# Fitting a helical minibinder to a YjbQ family protein

The surface that the binder covered on its target, a YjbQ family protein, ran from a helical patch, across several strands, to a loop near the C-terminus. It offered many aliphatic side chains, interspersed with small polar ones, and charged residues at both ends.

Target sequence: MMSSVTVQTHSRVELIDVTHQLVQVLAATGVRDGVLIAFVPHTTAAVTLNENADPSVRRDLTMALNRLIPRDLPFEHAEGNSDAHTKATLVGSSVTVPVTAGRLQLGTWQGVYFCEFDGPRQRRLLVHVLTDTRP

The 89-residue minibinder met this surface with two helices and the loop between them.

Starting binder sequence: GGHGGDDEEEEEEEEEEEEKEENKAINKLLRRLLRNVERAIEILQQMLASGDYSEENRALLRQVIANETQNAEFLRAVLRAAEAALAAQ

Modelled complex:
């Protein structure tokens, strides 16, 4: 089963906790056991698992990515957003979360972040829920 | 401390120490990103080995594993560079 979640971003770089939206998508499927895969169909945005209990973790990740891949590197790409493409590649375009007993198997402090690197934009997060048919 | 020149020197030493702590925190977060990708691969491999999925869903799971493997290789390269930069400070 595949669903689409709309994510509105408000700045060039923004990390948005989408865990609650994924919980709602899973609940609507009725899947008890299997896997949820969230996929970002954009080359300048990403999705990742990280701690969501302390907002400083988001700020630190943003700072770390900007320090490693500053916007002013001598990129050849004419659009001027090669830093966003590179950050999206580093972070990745999908996350995988096991489903057991109808619940996402996330750690107590773990969440799913949609990562905007070239915003503000209206973005899509594709959510695929695969059911384990084992008897 | 004092005022004037001594205050400026103390402020510079504080800024240098904060930057080193930020770089250590950066590397810690990069290691967490890599561990997330490695765990996703482990989970997907276990699901393919023990789960009962359609052929279409198995193909999708294998595609996700391939993608995450490339992400892990990239993250390892970035983390090595970041760790080398920190050690040179």
């Amino acid at each position: 089963m595949m669903s689409s979640v709309t994510v509105q971003t408000h700045s060039r770089v923004e990390l948005i906790d989408v865990t609650h939206q994924l919980v709602q998508v899973l609940a609507a499927t009725g899947v008890r056991d299997g896997v949820l895969i969230a996929f970002v169909p954009h080359t300048t945005a990403a999705v990742t698992l990280n701690e969501n209990a302390d907002p400083s973790v988001r700020r630190d990740l943003t700072m770390a990515l900007n320090r490693l891949i500053p916007r002013d590197l001598p990129f050849e790409h004419a659009e001027g957003n090669s830093d966003a493409h590179t950050k999206a590649t580093l972070v990745g375009s999908s996350v995988t979360v096991p489903v057991t007993a109808g619940r996402l198997q996330l750690g107590t402090w773990q969440g799913v972040y949609f990562c905007e690197f070239d915003g503000p934009r209206q973005r899509r997060l594709l959510v695929h829920v695969l059911t384990d048919t084992r008897p | 401390g004092g005022h004037g020149g001594d205050d400026e020197e103390e402020e510079e030493e504080e800024e240098e120490e904060e930057e080193k702590e930020e770089n250590k925190a950066i590397n810690k977060l990069l290691r967490r990103l890599l561990r997330n990708v490695e765990r996703a691969i482990e989970i997907l491999q276990q699901m393919l080995a023990s789960g009962d999925y359609s052929e279409e869903n198995r193909a999708l799971l294998r595609q996700v594993i391939a993608n995450e493997t490339q992400n892990a290789e990239f993250l390892r390269a970035v983390l090595r560079a970041a760790e080398a930069a920190l050690a040179a400070q």

All structures and outcomes described here were computed, and none was tested in the laboratory. Each candidate was made by replacing residues in the best binder so far, called the reference, and was then compared with it.

## 1. Leu30→Val and Tyr53→Lys

The candidate carrying Leu30→Val and Tyr53→Lys ranked about level with the starting design. Binder Leu30, in the first helix, had rested on target Leu68, while Tyr53, in the loop, had lain against target Leu130, Thr131 and Asp132. The candidate could not be placed reliably on the target, so what valine and lysine did there remained unknown. Neither replacement was kept.

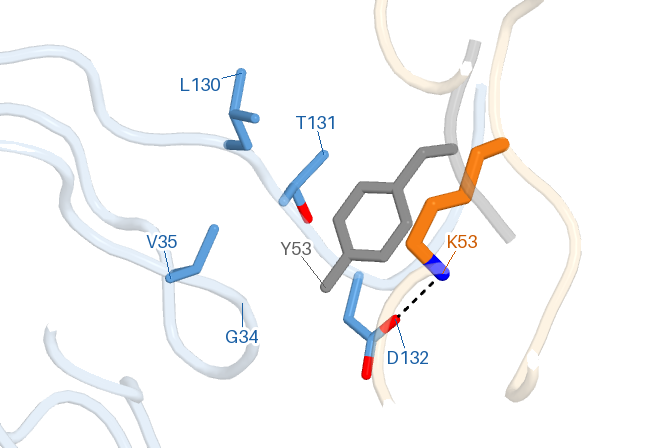
Tyr53→Lys near target Leu130, Thr131 and Asp132, with the old side chain in gray, the new one in orange and target residues in blue. Each close-up shows one of several predicted models, with close polar atoms joined by dashes; the text follows the consensus of the predictions, so the two can differ.

## 2. Asn71→Tyr

Asn71→Tyr left the ranking essentially unchanged. From the binder's second helix, asparagine had only grazed target Gly92. The larger tyrosine lay against target Leu90 and Gly92 and hydrogen-bonded to the backbone of Leu90, Val91 and Gly92. However, binder Leu75 lost its own contact with target Leu90, which may have offset the gain. Asn71 stayed.

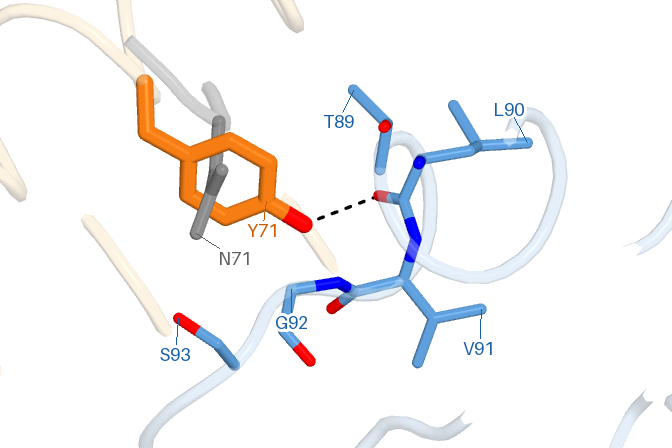
Asn71→Tyr beside target Leu90, Val91 and Gly92.

## 3. Ile26→Gln

Ile26→Gln was predicted to impair binding. In the first helix, isoleucine had fitted against target Ala64 and Arg67. A long, flexible amide may suit that spot less well than a compact, branched side chain, although the candidate's modelled position was too uncertain to show this. The replacement was dropped.

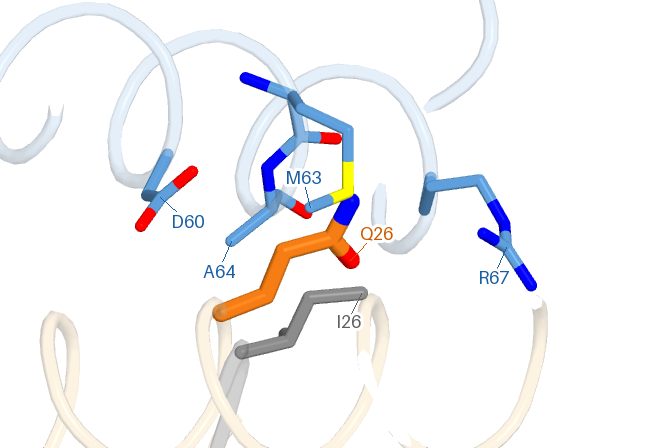
Ile26→Gln, laid onto the earlier design's pose, with target Asp60, Met63, Ala64 and Arg67.

## 4. Leu44→Gln and Tyr53→Asn

Together, Leu44→Gln and Tyr53→Asn scored about the same as the reference. Binder Leu44, in the first helix, had touched Thr96 on a target strand, and Tyr53 had covered target residues Leu130 to Asp132. Exchanging both for polar amides might have been expected to cost packing, but no dependable arrangement emerged to explain the tie. The starting design remained the reference.

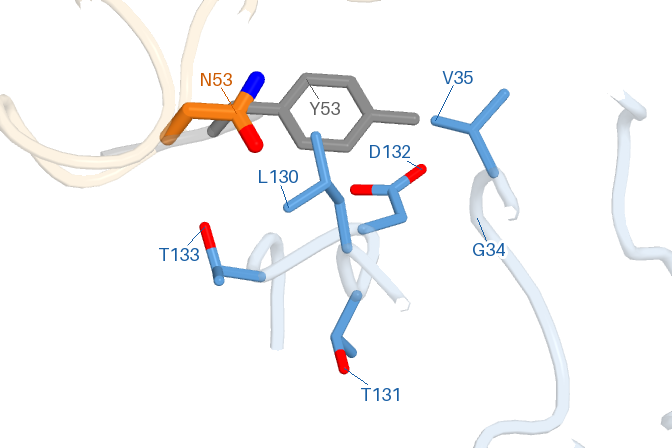
Tyr53→Asn with target Gly34, Leu130, Thr131 and Asp132.

## 5. Leu33→Ile and Ile43→Val

The pair Leu33→Ile and Ile43→Val was computed to be unfavorable. Both sat in the first helix, where Leu33 had lightly brushed target Thr48 and Ile43 had leaned on target Pro98. The first replacement moved a branch closer to the backbone and the second removed a carbon, so either could have disturbed the fit while staying hydrophobic. The new contacts were uncertain, and both were discarded.

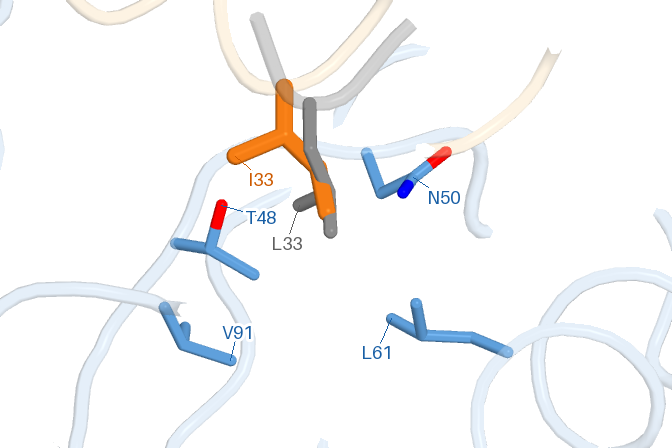
Leu33→Ile among target Thr48, Asn50, Leu61 and Val91.

## 6. Glu68→Ile

With Glu68→Ile, the candidate scored below the reference. This glutamate in the second helix had formed a hydrogen bond with target Ser94, which the hydrocarbon side chain of isoleucine cannot do. Loss of that bond was a plausible cause, though the model gave no trustworthy view of the altered interface. Glu68 was retained.

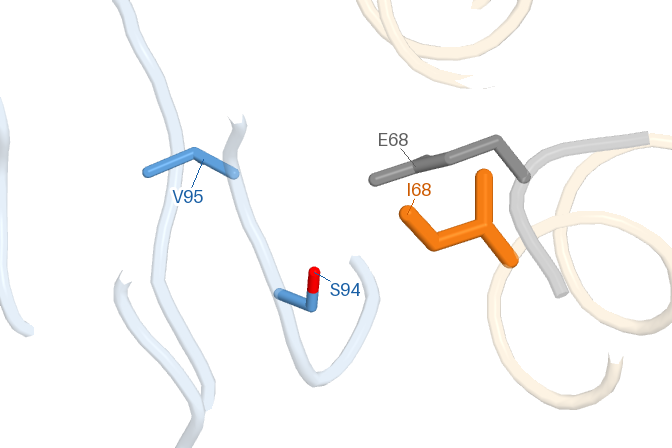
Glu68→Ile next to target Ser94 and Val95.

## 7. Arg32→Gln

Arg32→Gln was predicted to stabilize the complex. Arginine, in the first helix, had made only glancing contact with target Asn50 and Val57, and glutamine was similarly marginal against target Leu49 and Asn50. Elsewhere, binder Asn36 gained a hydrogen bond to target Thr48, while binder Leu29, Phe74 and Leu75 lost their respective contacts with target Leu61, Thr89 and Leu90. The shorter, neutral side chain may have let the helix settle differently. This candidate became the reference.

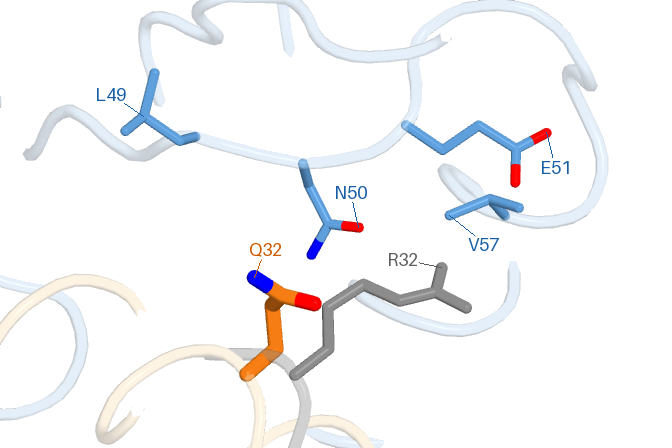
Arg32→Gln with target Leu49, Asn50, Glu51 and Val57.

## 8. Leu30→His and Ser50→Asn

Combining Leu30→His with Ser50→Asn gave a candidate that ranked far worse. In the current reference, binder Leu30 lay against target Leu90, and Ser50, at the end of the first helix, made a backbone hydrogen bond to target Arg134. A polar ring in a hydrophobic contact was a reasonable suspect, but with two replacements and no reliable geometry, the loss could not be assigned to either. Neither was carried forward.

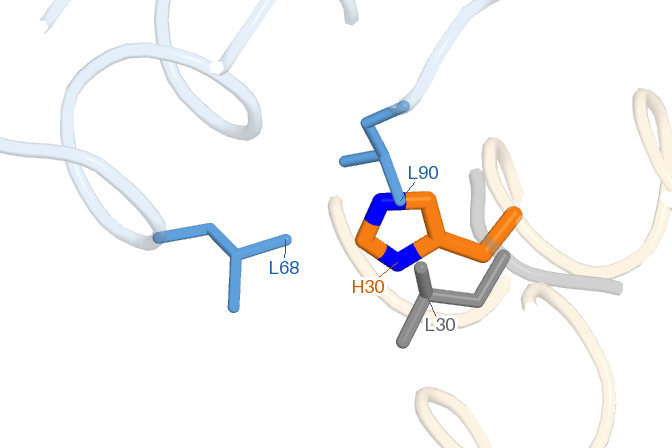
Leu30→His, superimposed on the earlier design's pose, with target Leu68 and Leu90.

## 9. Leu30→Asp

On its own, Leu30→Asp was predicted to destabilize the complex severely. It put a short, charged side chain where leucine had met target Leu90. The new placement was unresolved, but the likely problem was that a carboxylate is costly to remove from water and gains no polar partner from a leucine side chain. The earlier tolerance of nonpolar valine, albeit in a pair, fitted this reading. Leu30 stayed.

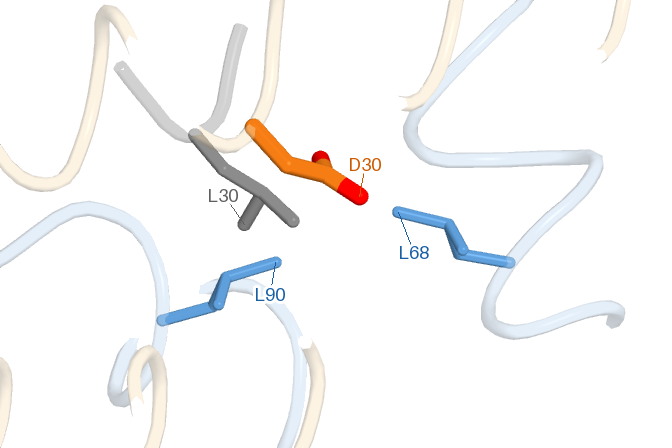
Leu30→Asp near target Leu68 and Leu90.

## 10. Asn57→Asp

Asn57→Asp scored above the reference. Early in the second helix, asparagine had scarcely reached target Leu130, whereas aspartate sat against it. The two side chains are nearly the same size, and negative charge has no special attraction to leucine, so the closer contact did not fully explain the gain. Asp57 joined Gln32 in the reference.

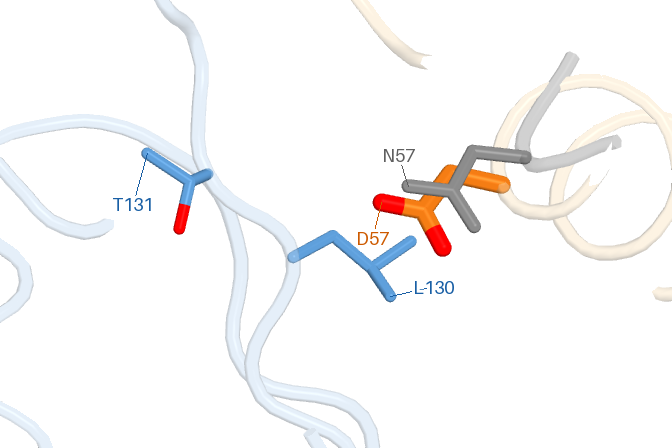
Asn57→Asp beside target Leu130 and Thr131.

## 11. Asp52→Arg

The charge reversal Asp52→Arg was computed to be roughly neutral. In the binder's loop, aspartate had hydrogen-bonded with target Asp132 and Thr133, largely through the backbone, and rested against target Arg134. Arginine kept backbone bonds to Thr133 and formed a salt bridge with Asp132, but it also brought positive charge close to Arg134, which lost its hydrogen bond with binder Ser50. These effects may have cancelled, and the reference was unchanged.

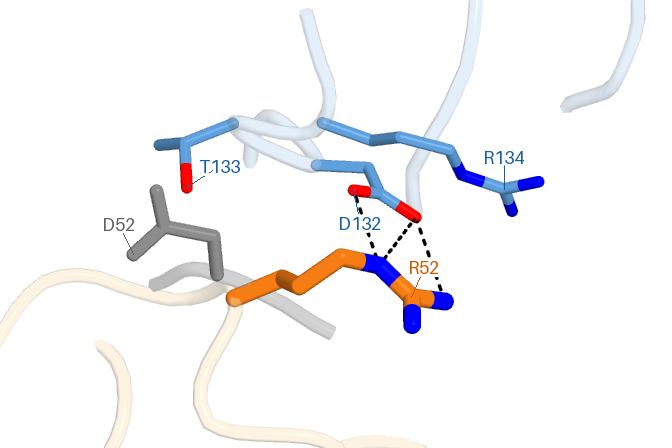
Asp52→Arg with target Asp132, Thr133 and Arg134.

## 12. Ile26→Thr and Leu29→Val

Ile26→Thr and Leu29→Val were jointly predicted to improve binding. Binder Ile26 had contacted target Ala64, Arg67 and Leu68, and threonine kept Ala64 and Leu68. One turn along, Leu29 had contacted target Ala64 and Leu65, and valine kept only Ala64.

Meanwhile, binder Asn23 gained a hydrogen bond to target Arg67, and binder Val78 reached target Leu90 as binder Leu30 lost touch with it. Smaller side chains may have let the first helix seat more comfortably over the target's alanine, though their separate contributions were unknown. Both entered the reference.

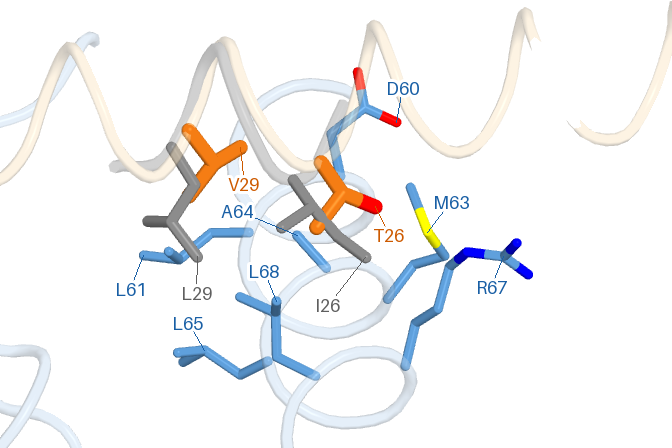
Ile26→Thr and Leu29→Val facing target Ala64, Leu65, Arg67 and Leu68.

## 13. Ala25→Ile and Asp52→Arg

The candidate with Ala25→Ile and Asp52→Arg ranked better. Alanine, in the first helix, had made no consistent contact, whereas isoleucine reached the hydrophobic side chain of target Met63. Arg52 repeated its earlier trade, gaining a salt bridge with target Asp132 while approaching the like charge of target Arg134, and the binder's Ser50 hydrogen bond was again lost. Because Arg52 alone had been neutral, Ile25 was the likelier source of the gain, but it was never tried separately and the reference had since changed. Both were kept.

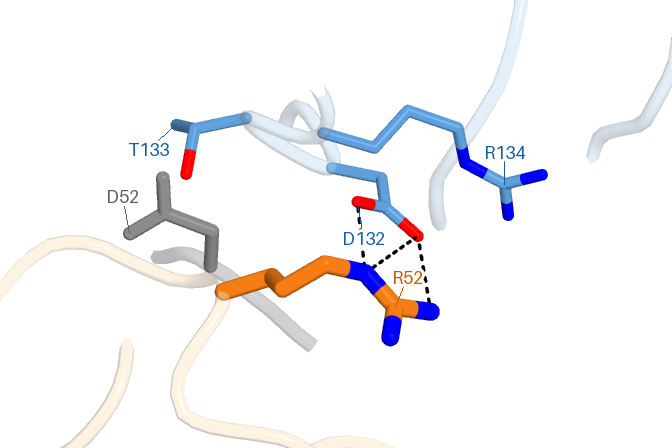
Asp52→Arg alongside target Asp132, Thr133 and Arg134.

## 14. Glu22→Ser

Binding was predicted to be impaired by Glu22→Ser. From the first helix, glutamate had both lain against target Arg67 and formed a salt bridge with it. Serine still touched the arginine but could not pair with its charge, which suggested that the salt bridge was the valuable part of the contact. The reference kept Glu22.

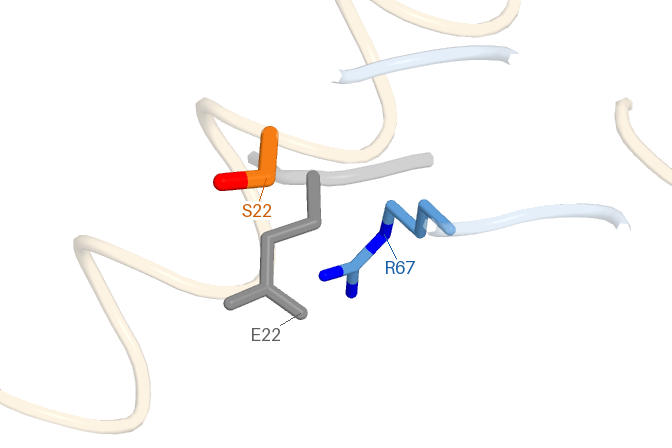
Glu22→Ser opposite target Arg67.

## 15. Leu61→Met

Leu61→Met was computed to be favorable. In the binder's second helix, both the old and the new side chain rested on target Leu130, so the contacts offered no clear explanation. Unbranched, flexible methionine may have adapted more closely to that surface. This candidate became the reference.

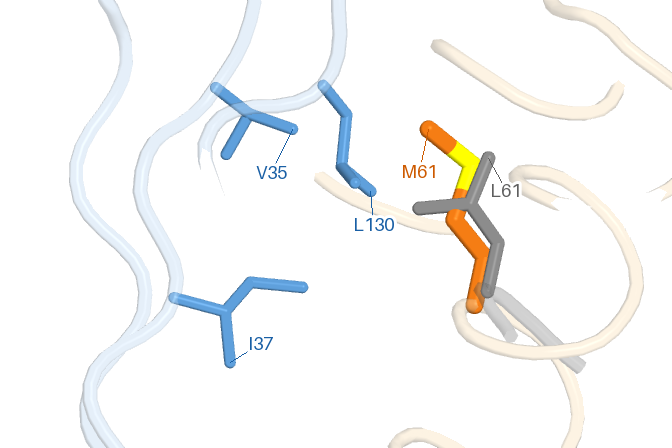
Binder Leu61→Met with target Val35, Ile37 and Leu130.

## 16. Tyr53→Phe

Tyr53→Phe scored on a par with the reference. Phenylalanine preserved the loop's contacts with target Gly34, Leu130, Thr131 and Asp132, suggesting that the ring supplied this packing and the hydroxyl added little. The replacement was not adopted.

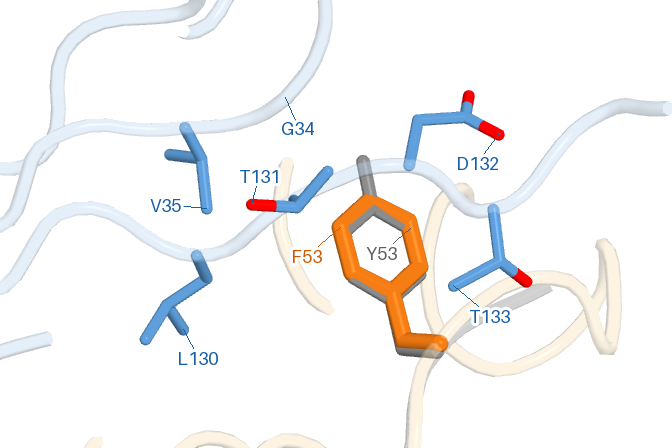
Tyr53→Phe near target Gly34, Leu130, Thr131 and Asp132.

## The resulting design

Candidate 15 was the best overall and ranked far better than the starting design, with a confidently predicted interface. It carried Ala25→Ile, Ile26→Thr, Leu29→Val, Arg32→Gln, Asp52→Arg, Asn57→Asp and Leu61→Met.

Final binder sequence: GGHGGDDEEEEEEEEEEEEKEENKITNKVLRQLLRNVERAIEILQQMLASGRYSEEDRALMRQVIANETQNAEFLRAVLRAAEAALAAQ

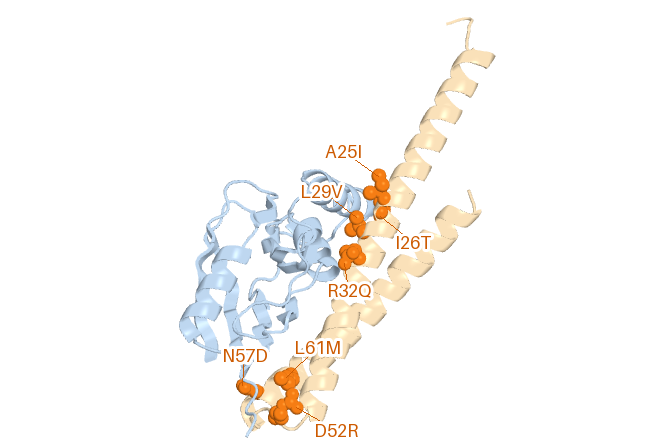
The whole final complex, with the target in pale blue, the binder in pale orange and the side chains that differ from the start as orange spheres.

## What this target wants from a binder

Over the target's helical patch, the predictions favored compact, branched side chains: binder Thr26 and Val29 against target Ala64, with Ile25 extending to target Met63. All three arrived in paired replacements. Binder position 30 fared best when nonpolar, and in the final model its leucine touched target Leu68 and Leu90, the latter shared with binder Phe74 and Leu75. Target Arg67 favored an acidic partner at binder position 22, and also formed a salt bridge with binder Glu19 and a hydrogen bond with Asn23.

Across the strands, the favored design combined hydrogen bonds with hydrophobic cover. Binder Asn36 bonded to target Thr48 and Leu49, and binder Glu68 to target Ser94, while glutamine was preferred to arginine at binder position 32. Binder Ile43, Leu44, Met47 and Val64 covered target Pro98, Thr96, Val35 and Ile37. Around target Leu130, binder Asp57 and Met61 each improved predicted binding. The binder's loop appeared more permissive, accepting either charge at position 52 and either tyrosine or phenylalanine at 53.

The predictions argued most strongly against aspartate at binder position 30, and also against glutamine at 26, serine at 22 and isoleucine at 68. His30 with Asn50 was heavily disfavored as a pair, and even the conservative combination of Ile33 and Val43 was predicted to weaken binding.